The binder covers a patch of its target formed by the first strand, the faces of the two helices that follow it, and the edge of a later strand. The patch mixes hydrophobic side chains with lysines, arginines and glutamates. The target is a RelE/ParE family toxin from a bacterial type II toxin-antitoxin system, and the binder is an antibody Fv.

Target sequence: MHFTFSESASRDVKKLPKNIQKRLRTKLRHCQSAAEPLSFGKRLSKHQVATHRFRVGAYRLLVKQTGQELRILRVRHRKDVYKT

Starting binder: VH: QVQLVQSGAEVKKPGSSVKVSCKASGGKLSNSVVSWVRQAPGQGLEWMGWILTFFQLANYAQKFQGRVIITADESSNTAYMELNSLKSEDTAVYYCAKAYNKNLGGIPVYDNQALEIWGQGTMVTVSS VL: DIVLTQTPLSLPVSLGDQASISCRSSQSLLDDNGNTNLHWYLQKPGQSPKLLIYKLSNRASGVPDRFSGSGSGTDFTLKISRVEAEDLGVYFCSQNKQSFPLTFGAGTKLELK

Backbone model:
Amino acid sequence: MHFTFSESASRDVKKLPKNIQKRLRTKLRHCQSAAEPLSFGKRLSKHQVATHRFRVGAYRLLVKQTGQELRILRVRHRKDVYKT
Amino acid sequence: QVQLVQSGAEVKKPGSSVKVSCKASGGKLSNSVVSWVRQAPGQGLEWMGWILTFFQLANYAQKFQGRVIITADESSNTAYMELNSLKSEDTAVYYCAKAYNKNLGGIPVYDNQALEIWGQGTMVTVSS
Amino acid sequence: DIVLTQTPLSLPVSLGDQASISCRSSQSLLDDNGNTNLHWYLQKPGQSPKLLIYKLSNRASGVPDRFSGSGSGTDFTLKISRVEAEDLGVYFCSQNKQSFPLTFGAGTKLELK
């Protein structure tokens, strides 16, 4: 499985503090190299578009799985994830 | 104007490895998508994989999974492709190419993978 | 993987002719954002490929307006309104639909009669 980024997610990451960007890099490399990358995330059954949510500190990654692709749709602070 | 300059031609024996370099000038490879594409003599183009340089995340075509390693070094402004366990079928010209990357704060978006800037190519010959 | 089928494989022309090159995909190249992720490259003899058209119909920087891309669904066309000597070489279509793998057509050689 492999991570990709939407246009919106790319802009979200740019706005993050540099230390959070570094943690995101480390987390994604670790998840992508693992035998079960989805085990690092939470399945979402009620989201309109996203299938999974991953966590990096106080931030959440909204992810859509399509086959072997894990497309990161948004990167949002946990207090903002409730809003769709 | 970004230019990509690749390392020189190589002759290799079957079972060995090759590491091709791709150095950018006139711009940075940080925050880029760099693809590697090969072309066997008289054949078409074959995509091998890419790297999202901002994240140091590489993804590979299934055919090359387990044999190819794509990396980037920000300090030298250079991307690399290493192909292991070489076979005669790996004889090709190997290109690096930078994806078209429009104004997203330098963070690449996968859905625009038109390969705008190409290196000059590196001939790799695998002969017994 | 998405297969791209180019026709013809060889296209003999005279200078000044209009040329049309077809590319057909095994599935729709329309992505979730409404973009059609089909691209065209020209490879001249002894050179690297060069981007001509991206996302169906957008000309890359420095590409003359005699080149145009069109199509819908699974059928795509590159047109050259008046072929010049510098246009000779092999044309490839390419796709990345939503993500990877990137795939290429087999190429169409534009050559003099």
């Amino acid at each position: 499985m492999h991570f990709t980024f939407s246009e919106s997610a790319s802009r979200d990451v740019k706005k993050l503090p540099k230390n959070i960007q570094k943690r995101l890099r480390t987390k994604l490399r670790h998840c992508q190299s693992a035998a079960e990358p989805l085990s690092f995330g939470k399945r979402l059954s009620k989201h309109q578009v996203a299938t999974h949510r991953f966590r990096v500190g106080a931030y959440r990654l909204l992810v859509k799985q399509t086959g072997q692709e894990l497309r990161i749709l948004r990167v949002r602070h946990r207090k903002d994830v409730y809003k769709t | 104007q970004v230019q990509l300059v690749q390392s020189g031609a190589e002759v290799k024996k079957p079972g060995s490895s090759v590491k091709v370099s791709c150095k950018a000038s006139g711009g940075k490879l940080s925050n880029s998508v760099v693809s590697w594409v090969r072309q066997a003599p008289g054949q078409g183009l074959e995509w091998m994989g890419w790297i999202l340089t901002f994240f140091q995340l590489a993804n590979y075509a299934q055919k090359f999974q387990g044999r190819v390693i794509i990396t980037a070094d920000e300090s030298s402004n250079t991307a690399y492709m290493e192909l292991n366990s070489l076979k005669s079928e790996d004889t090709a010209v190997y290109y690096c190419a930078k994806a078209y990357n429009k104004n997203l704060g330098g963070i690449p978006v996968y859905d625009n993978q038109a390969l705008e800037i190409w290196g000059q190519g590196t001939m790799v010959t695998v002969s017994s | 993987d998405i297969v791209l089928t180019q026709t013809p494989l060889s296209l003999p022309v005279s200078l000044g002719d209009q040329a049309s090159i077809s590319c057909r995909s095994s599935q729709s190249l329309l992505d979730d954002n409404g973009n059609t992720n089909l691209h065209w490259y020209l490879q001249k003899p002894g050179q690297s490929p060069k981007l001509l058209i991206y996302k169906l119909s957008n000309r890359a920087s420095g590409v003359p307006d005699r080149f145009s891309g069109s199509g819908s669904g699974t059928d795509f066309t590159l047109k050259i309104s008046r072929v010049e000597a510098e246009d000779l070489g092999v044309y490839f279509c390419s796709q990345n639909k939503q993500s990877f793998p990137l795939t290429f057509g087999a190429g169409t050689k534009l050559e003099l009669k």

Numbering runs sequentially along each chain rather than following an antibody scheme. Every structure and effect on binding described here is computed, not measured. Each trial makes replacements in the template, the best design so far, and is compared with it.

I need a binder at least as good as the template. Does heavy-chain L57->M/P108->S/Y110->L clear that bar?

Prediction: No, it falls short. In the template, L57 in CDR-H2 lies against target L28, R29 and Q32. In CDR-H3, the P108 backbone hydrogen-bonds to target S10, and Y110 rests on target F5. The variant has no reliable pose, so its contacts cannot tell us which replacement is responsible.

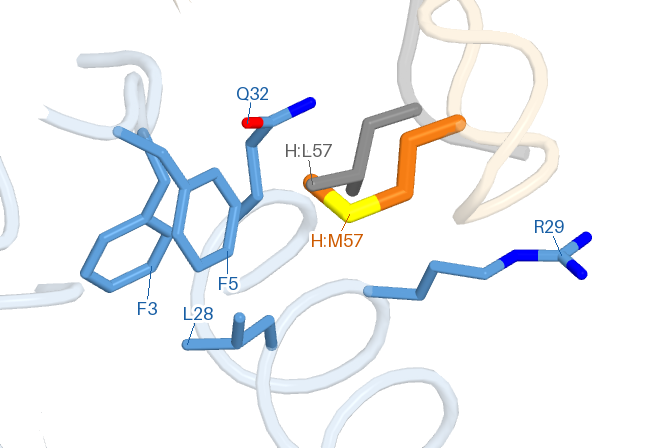
Heavy-chain L57->M near target L28, R29 and Q32, with the old side chain gray, the new one orange and target residues blue. The close-ups each come from a single predicted structure, whose polar contacts are dashed; the description keeps to bonds found in a majority of the models.

Is binding enhanced by heavy-chain I107->L/P108->V with light-chain F100->P?

Prediction: No, it is essentially unaltered. L107 keeps isoleucine's contacts with target V13 and K14 but leaves S10, and proline takes over from F100 against target H2. The hydrogen bonds from heavy-chain 108 to target S10 and light-chain S99 to target E69 both disappear, suggesting that neither is essential. The template stays.

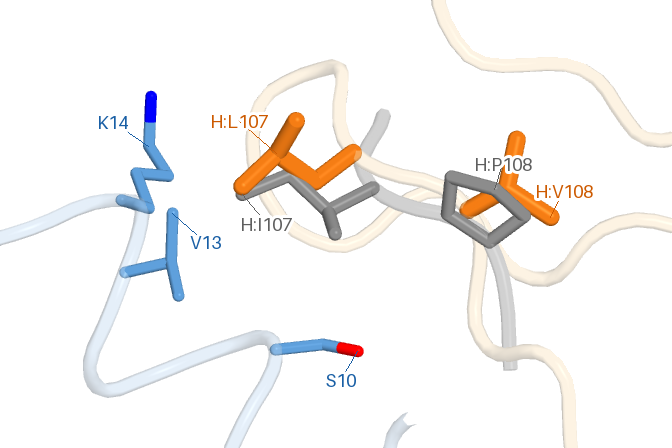
Heavy-chain I107->L/P108->V with target S10, V13 and K14.

My colleague thinks heavy-chain A58->D/L104->V/V109->A binds more poorly than the template. Is that true?

Prediction: No, binding is comparable. Position 58 bonds to target Q32 through its backbone, which aspartate can do as well as alanine. L104 only grazes target E7 and R11, so little is lost when valine falls out of reach. A109 still touches target E7, and the heavy-chain I107 backbone gains a bond to target S10. Nothing is carried forward.

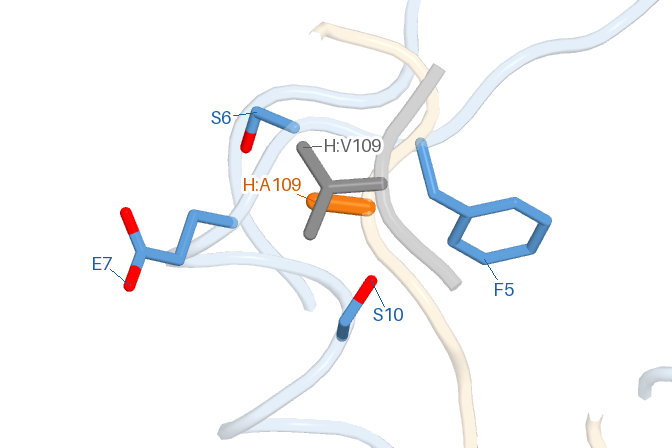
Heavy-chain V109->A with target F5, S6, E7 and S10.

Does heavy-chain F55->S/A58->M/L104->R sacrifice binding strength?

Prediction: Yes, a great deal, and no dependable pose remains. The F55 ring normally nestles among target F5, V13, L24, R25 and L28, a mostly hydrophobic hollow that a small, polar serine cannot fill. That is the likeliest cause, although the changes at 58, beside target Q32, and 104, near target R11, may contribute.

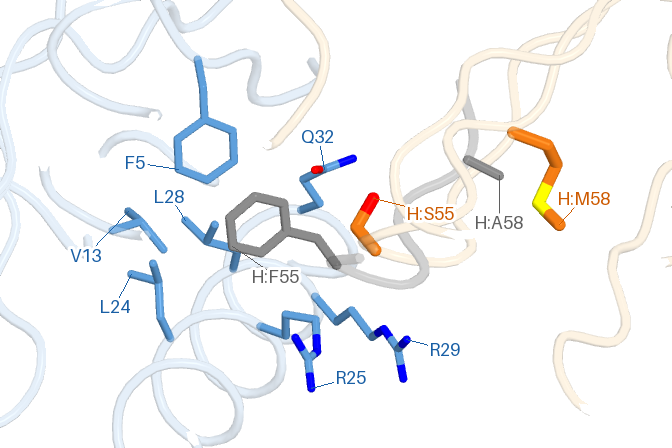
Heavy-chain F55->S/A58->M with target F5, V13, L24, R25, L28, R29 and Q32.

Could heavy-chain L29->I/V109->Y/D111->V cost the binder some of its grip?

Prediction: No, the grip tightens greatly. Where valine touched target E7, Y109 packs against target F5, which heavy-chain Y110 now leaves. D111 only brushed target R71, whereas V111 settles on target T4. Heavy-chain F54 also gains packing with target K22 and R25. Position 29 makes no lasting contact either way, so better nonpolar coverage of the first strand is a plausible explanation. All three replacements enter the template.

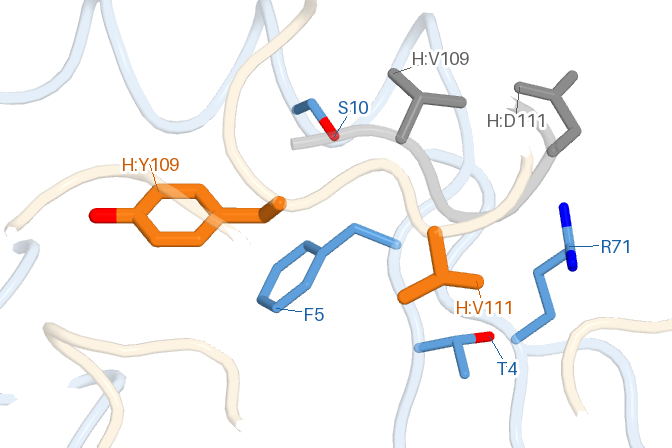
Heavy-chain V109->Y/D111->V with target T4, F5, S10 and R71, the old binder overlaid on the new pose.

Does heavy-chain F54->H/P108->T/Y110->N reduce affinity?

Prediction: Yes, affinity seems to fall sharply. F54 lies along target K18, Q21, K22 and R25, whose long side chains offer carbon surface beneath their polar tips. Histidine keeps the backbone bond to target R25 but trades that packing for a hydrogen bond to Q21. T108 loses target S10 and K14, and N110 gives up tyrosine's packing on target S6 and E7. Any of these losses could matter.

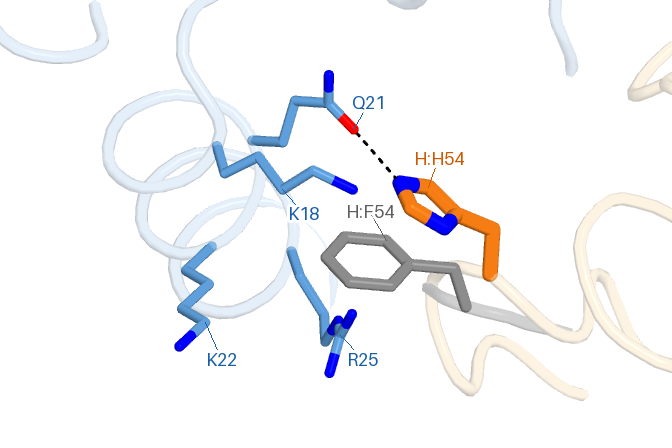
Heavy-chain F54->H with target K18, Q21, K22 and R25.

Does heavy-chain I107->F with light-chain L56->A/F100->P at least match the template?

Prediction: No, it falls short. I107 sits against target E7 and R11, while phenylalanine lies on target S10, V13 and K14. Heavy-chain F55 loses target V13 and P108 loses target K14, so the larger ring may be displacing its neighbors. On the light chain, position 56 stays clear of the target and proline retains the contact with target H2.

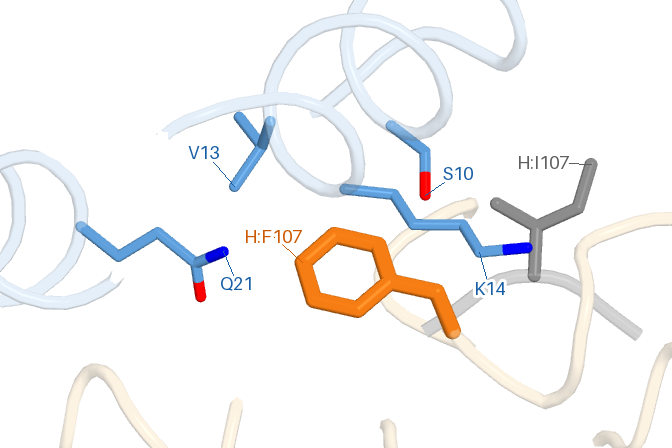
Heavy-chain I107->F with target S10, V13, K14 and Q21, the old binder overlaid on the new pose.

Does heavy-chain F54->E/Y110->H with light-chain S99->H enhance binding?

Prediction: No, binding is greatly diminished, and the pose becomes uncertain. Glutamate might seem suited to target K18, K22 and R25, but it lacks the flat face that F54 lays against them. The variant also shrinks the ring at 110, beside target S6 and E7, and adds bulk at 99, near target E69 and R71, so the blame cannot be assigned.

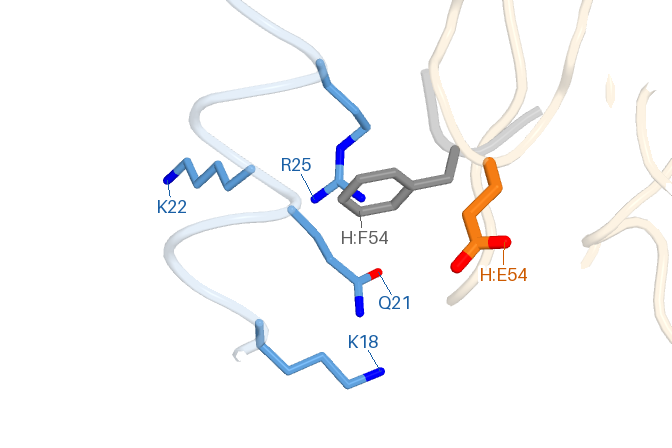
Heavy-chain F54->E with target K18, Q21, K22 and R25.

Is my colleague right that heavy-chain F54->Y/L57->F with light-chain S99->D binds more poorly than the template?

Prediction: Yes, far more poorly. Tyrosine adds a hydroxyl to the ring beside target Q21, phenylalanine needs more room than L57 against target L28 and R29, and aspartate brings negative charge near target E69. With no credible pose for the variant, these remain only candidate explanations.

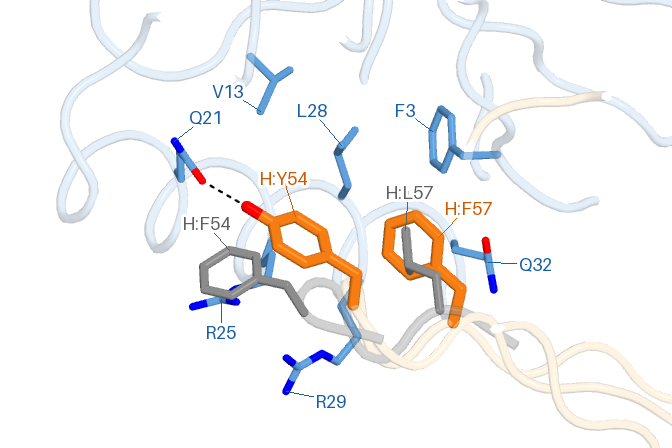
Heavy-chain F54->Y/L57->F with target F3, V13, Q21, R25, L28, R29 and Q32.

Is binding strength sacrificed by heavy-chain F55->L/I107->L?

Prediction: Yes, heavily. L55 keeps target F5 and L28 but leaves V13, L24 and R25 for F3 and Q32. Its neighbors rearrange, and heavy-chain F54 and Q56 lose their backbone bonds to target R25 and R29, respectively, although T53 gains one to R29. L107 retains target E7 and R11 and was tolerated earlier. Suspicion therefore falls on position 55, where being hydrophobic may not be enough.

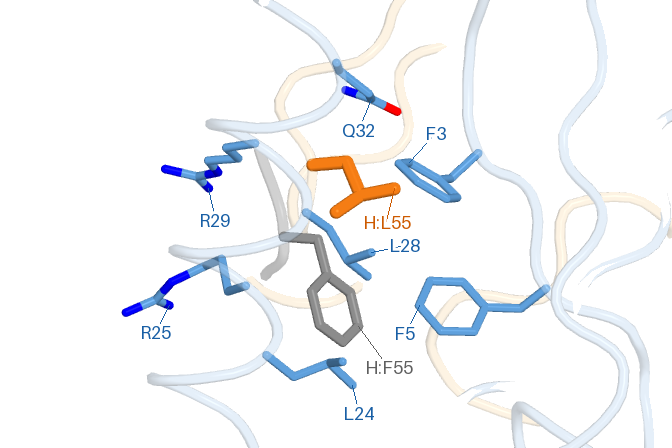
Heavy-chain F55->L with target F3, F5, L24, R25, L28, R29 and Q32.

Could heavy-chain I107->G/Y109->T with light-chain F100->Y weaken the binder's hold?

Prediction: Yes, the hold loosens. G107 loses target E7 and R11, and light-chain Y100 leaves target H2. T109 still reaches target F5, but with a much smaller side chain. The pose shifts, and heavy-chain F54 loses its packing on target K22 and R25. A new hydrogen bond from light-chain Q98 to target E69 apparently does not compensate.

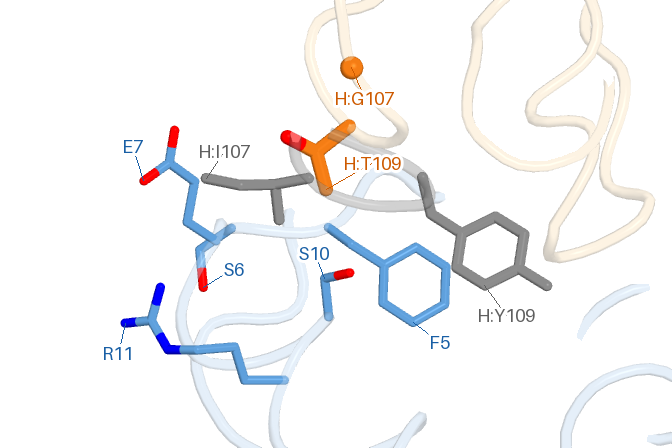
Heavy-chain Y109->T/I107->G with target F5, S6, E7, S10 and R11.

Does heavy-chain F54->H/Y110->D with light-chain N33->K lower affinity?

Prediction: Yes, affinity seems to drop steeply. H54 again swaps broad packing for a hydrogen bond to target Q21, and D110 loses tyrosine's hold on target S6 and E7. In CDR-L1, N33 lightly touched target E7, but lysine ends up near target R71, where the positive charges may repel.

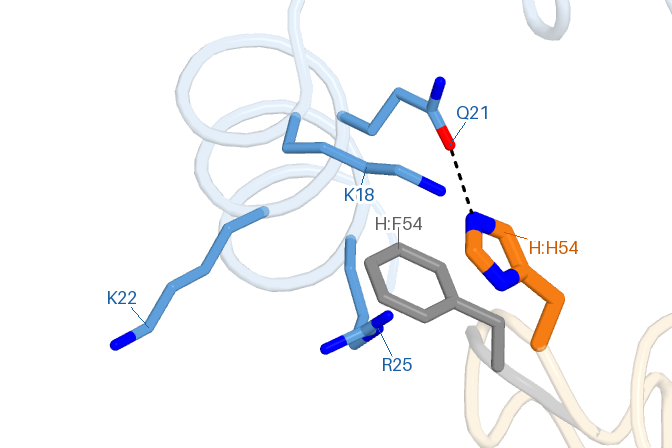
Heavy-chain F54->H with target K18, Q21, K22 and R25.

I still need something at least as good as the template. Does heavy-chain I107->S with light-chain N33->E qualify?

Prediction: Yes, and it surpasses the template. S107 only skims target E7, S10 and R11, but heavy-chain Y109 now packs on target S10 and V13 and bonds to S10 through its backbone, as P108 did before. Serine may leave room for the tyrosine to settle. E33 sits near the like-charged target E7, so its contacts do not explain the gain. Both replacements are carried forward.

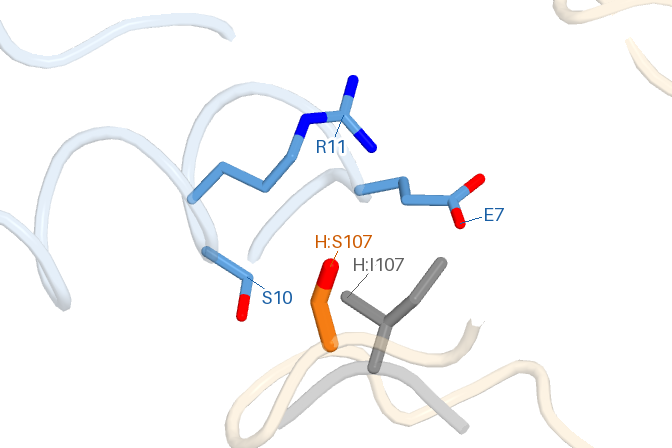
Heavy-chain I107->S with target E7, S10 and R11.

Is binding enhanced by heavy-chain N31->D/L52->I/A58->K?

Prediction: Yes, it is enhanced. In CDR-H1, aspartate turns a glancing contact into a salt bridge with target K14. I52 packs on target F5 as leucine did, and K58, like alanine, only brushes target H2 and Q32. Heavy-chain F55 regains target V13, lost in the previous trial, and light-chain S99 bonds to target R71. The salt bridge is an appealing explanation, though it is not tested alone. This variant becomes the template.

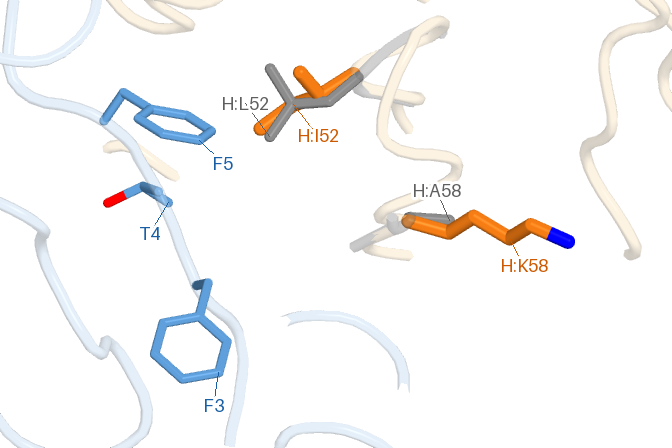
Heavy-chain L52->I/A58->K with target F3, T4 and F5.

My colleague expects heavy-chain I52->R/F54->Y/S107->A to bind more poorly than the template. Do you agree?

Prediction: Yes, and by a wide margin. R52 abandons packing on target F5 for a hydrogen bond to the target F3 backbone. Y54 keeps target Q21 and the backbone bond to R25 but loses K18 and K22, while A107 only grazes target S10. The pose shifts and the heavy-chain D31 salt bridge breaks. Light-chain D32 forms another with target R71, which seems a poor exchange for the lost packing.

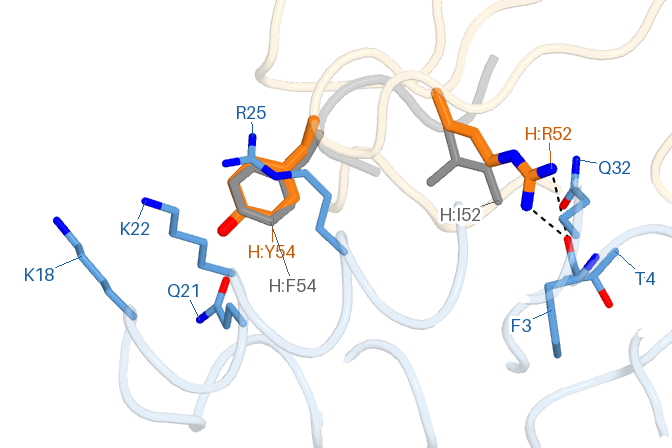
Heavy-chain F54->Y/I52->R with target F3, T4, K18, Q21, K22, R25 and Q32.

Does heavy-chain F54->W/P108->Y/Y109->I give up binding strength?

Prediction: Yes, strength is lost. W54 still covers target K18, K22 and R25, but misses Q21 and the backbone bond to R25. Y108 has only a faint contact with target K14, where proline packed, and the heavy-chain D31 salt bridge disappears. I109 preserves packing on target F5, S10 and V13 without tyrosine's hydrogen bonds to S10 and Q21. Packing alone may not suffice here.

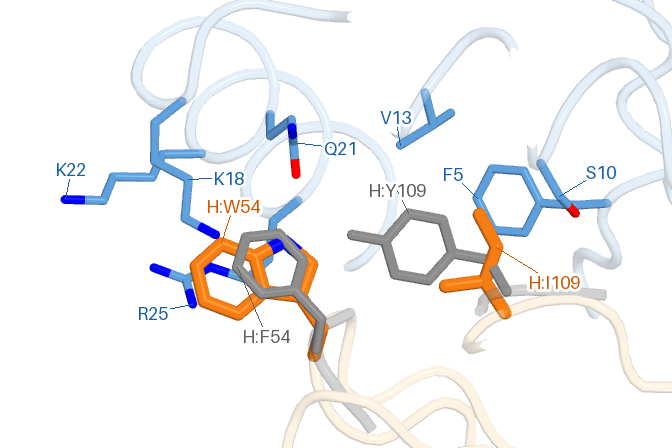
Heavy-chain F54->W/Y109->I with target F5, S10, V13, K18, Q21, K22 and R25.

The best design carries heavy-chain L29->I/N31->D/L52->I/A58->K/I107->S/V109->Y/D111->V and light-chain N33->E. It has a confidently modelled interface and is predicted to bind far better than the starting design.

Final binder: VH: QVQLVQSGAEVKKPGSSVKVSCKASGGKISDSVVSWVRQAPGQGLEWMGWIITFFQLKNYAQKFQGRVIITADESSNTAYMELNSLKSEDTAVYYCAKAYNKNLGGSPYYVNQALEIWGQGTMVTVSS VL: DIVLTQTPLSLPVSLGDQASISCRSSQSLLDDEGNTNLHWYLQKPGQSPKLLIYKLSNRASGVPDRFSGSGSGTDFTLKISRVEAEDLGVYFCSQNKQSFPLTFGAGTKLELK

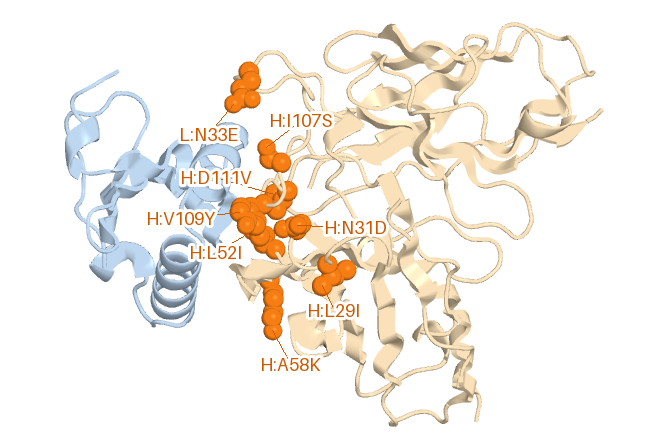
The final complex, with the target pale blue, the binder pale orange and side chains that differ from the start as orange spheres.

For this target, the predictions favor a hydrophobic core supported by a few polar contacts, though replacements always came in groups and each position's role is inferred. On the heavy chain, they favor phenylalanine at 55 in the hollow around target F5, V13, L24 and L28, and another at 54 along target K18, Q21, K22 and R25. Branched aliphatic side chains suit 52, 57 and 111, against target F5, L28 and T4 respectively. Tyrosine suits 109, where it both packs and hydrogen-bonds, and 110, over target S6 and E7. Serine at 107 and aspartate at 31, paired with target K14, complete the favored set, while light-chain S99 and F100 cover the edge around target E69, R71 and H2.

The predictions argue against replacing heavy-chain F54, F55, L57 or Y110, since every variant that does so fares worse, even with another aromatic or hydrophobic side chain. They also discourage a bulky ring at heavy-chain 107, and giving up established packing for a new charge or hydrogen bond.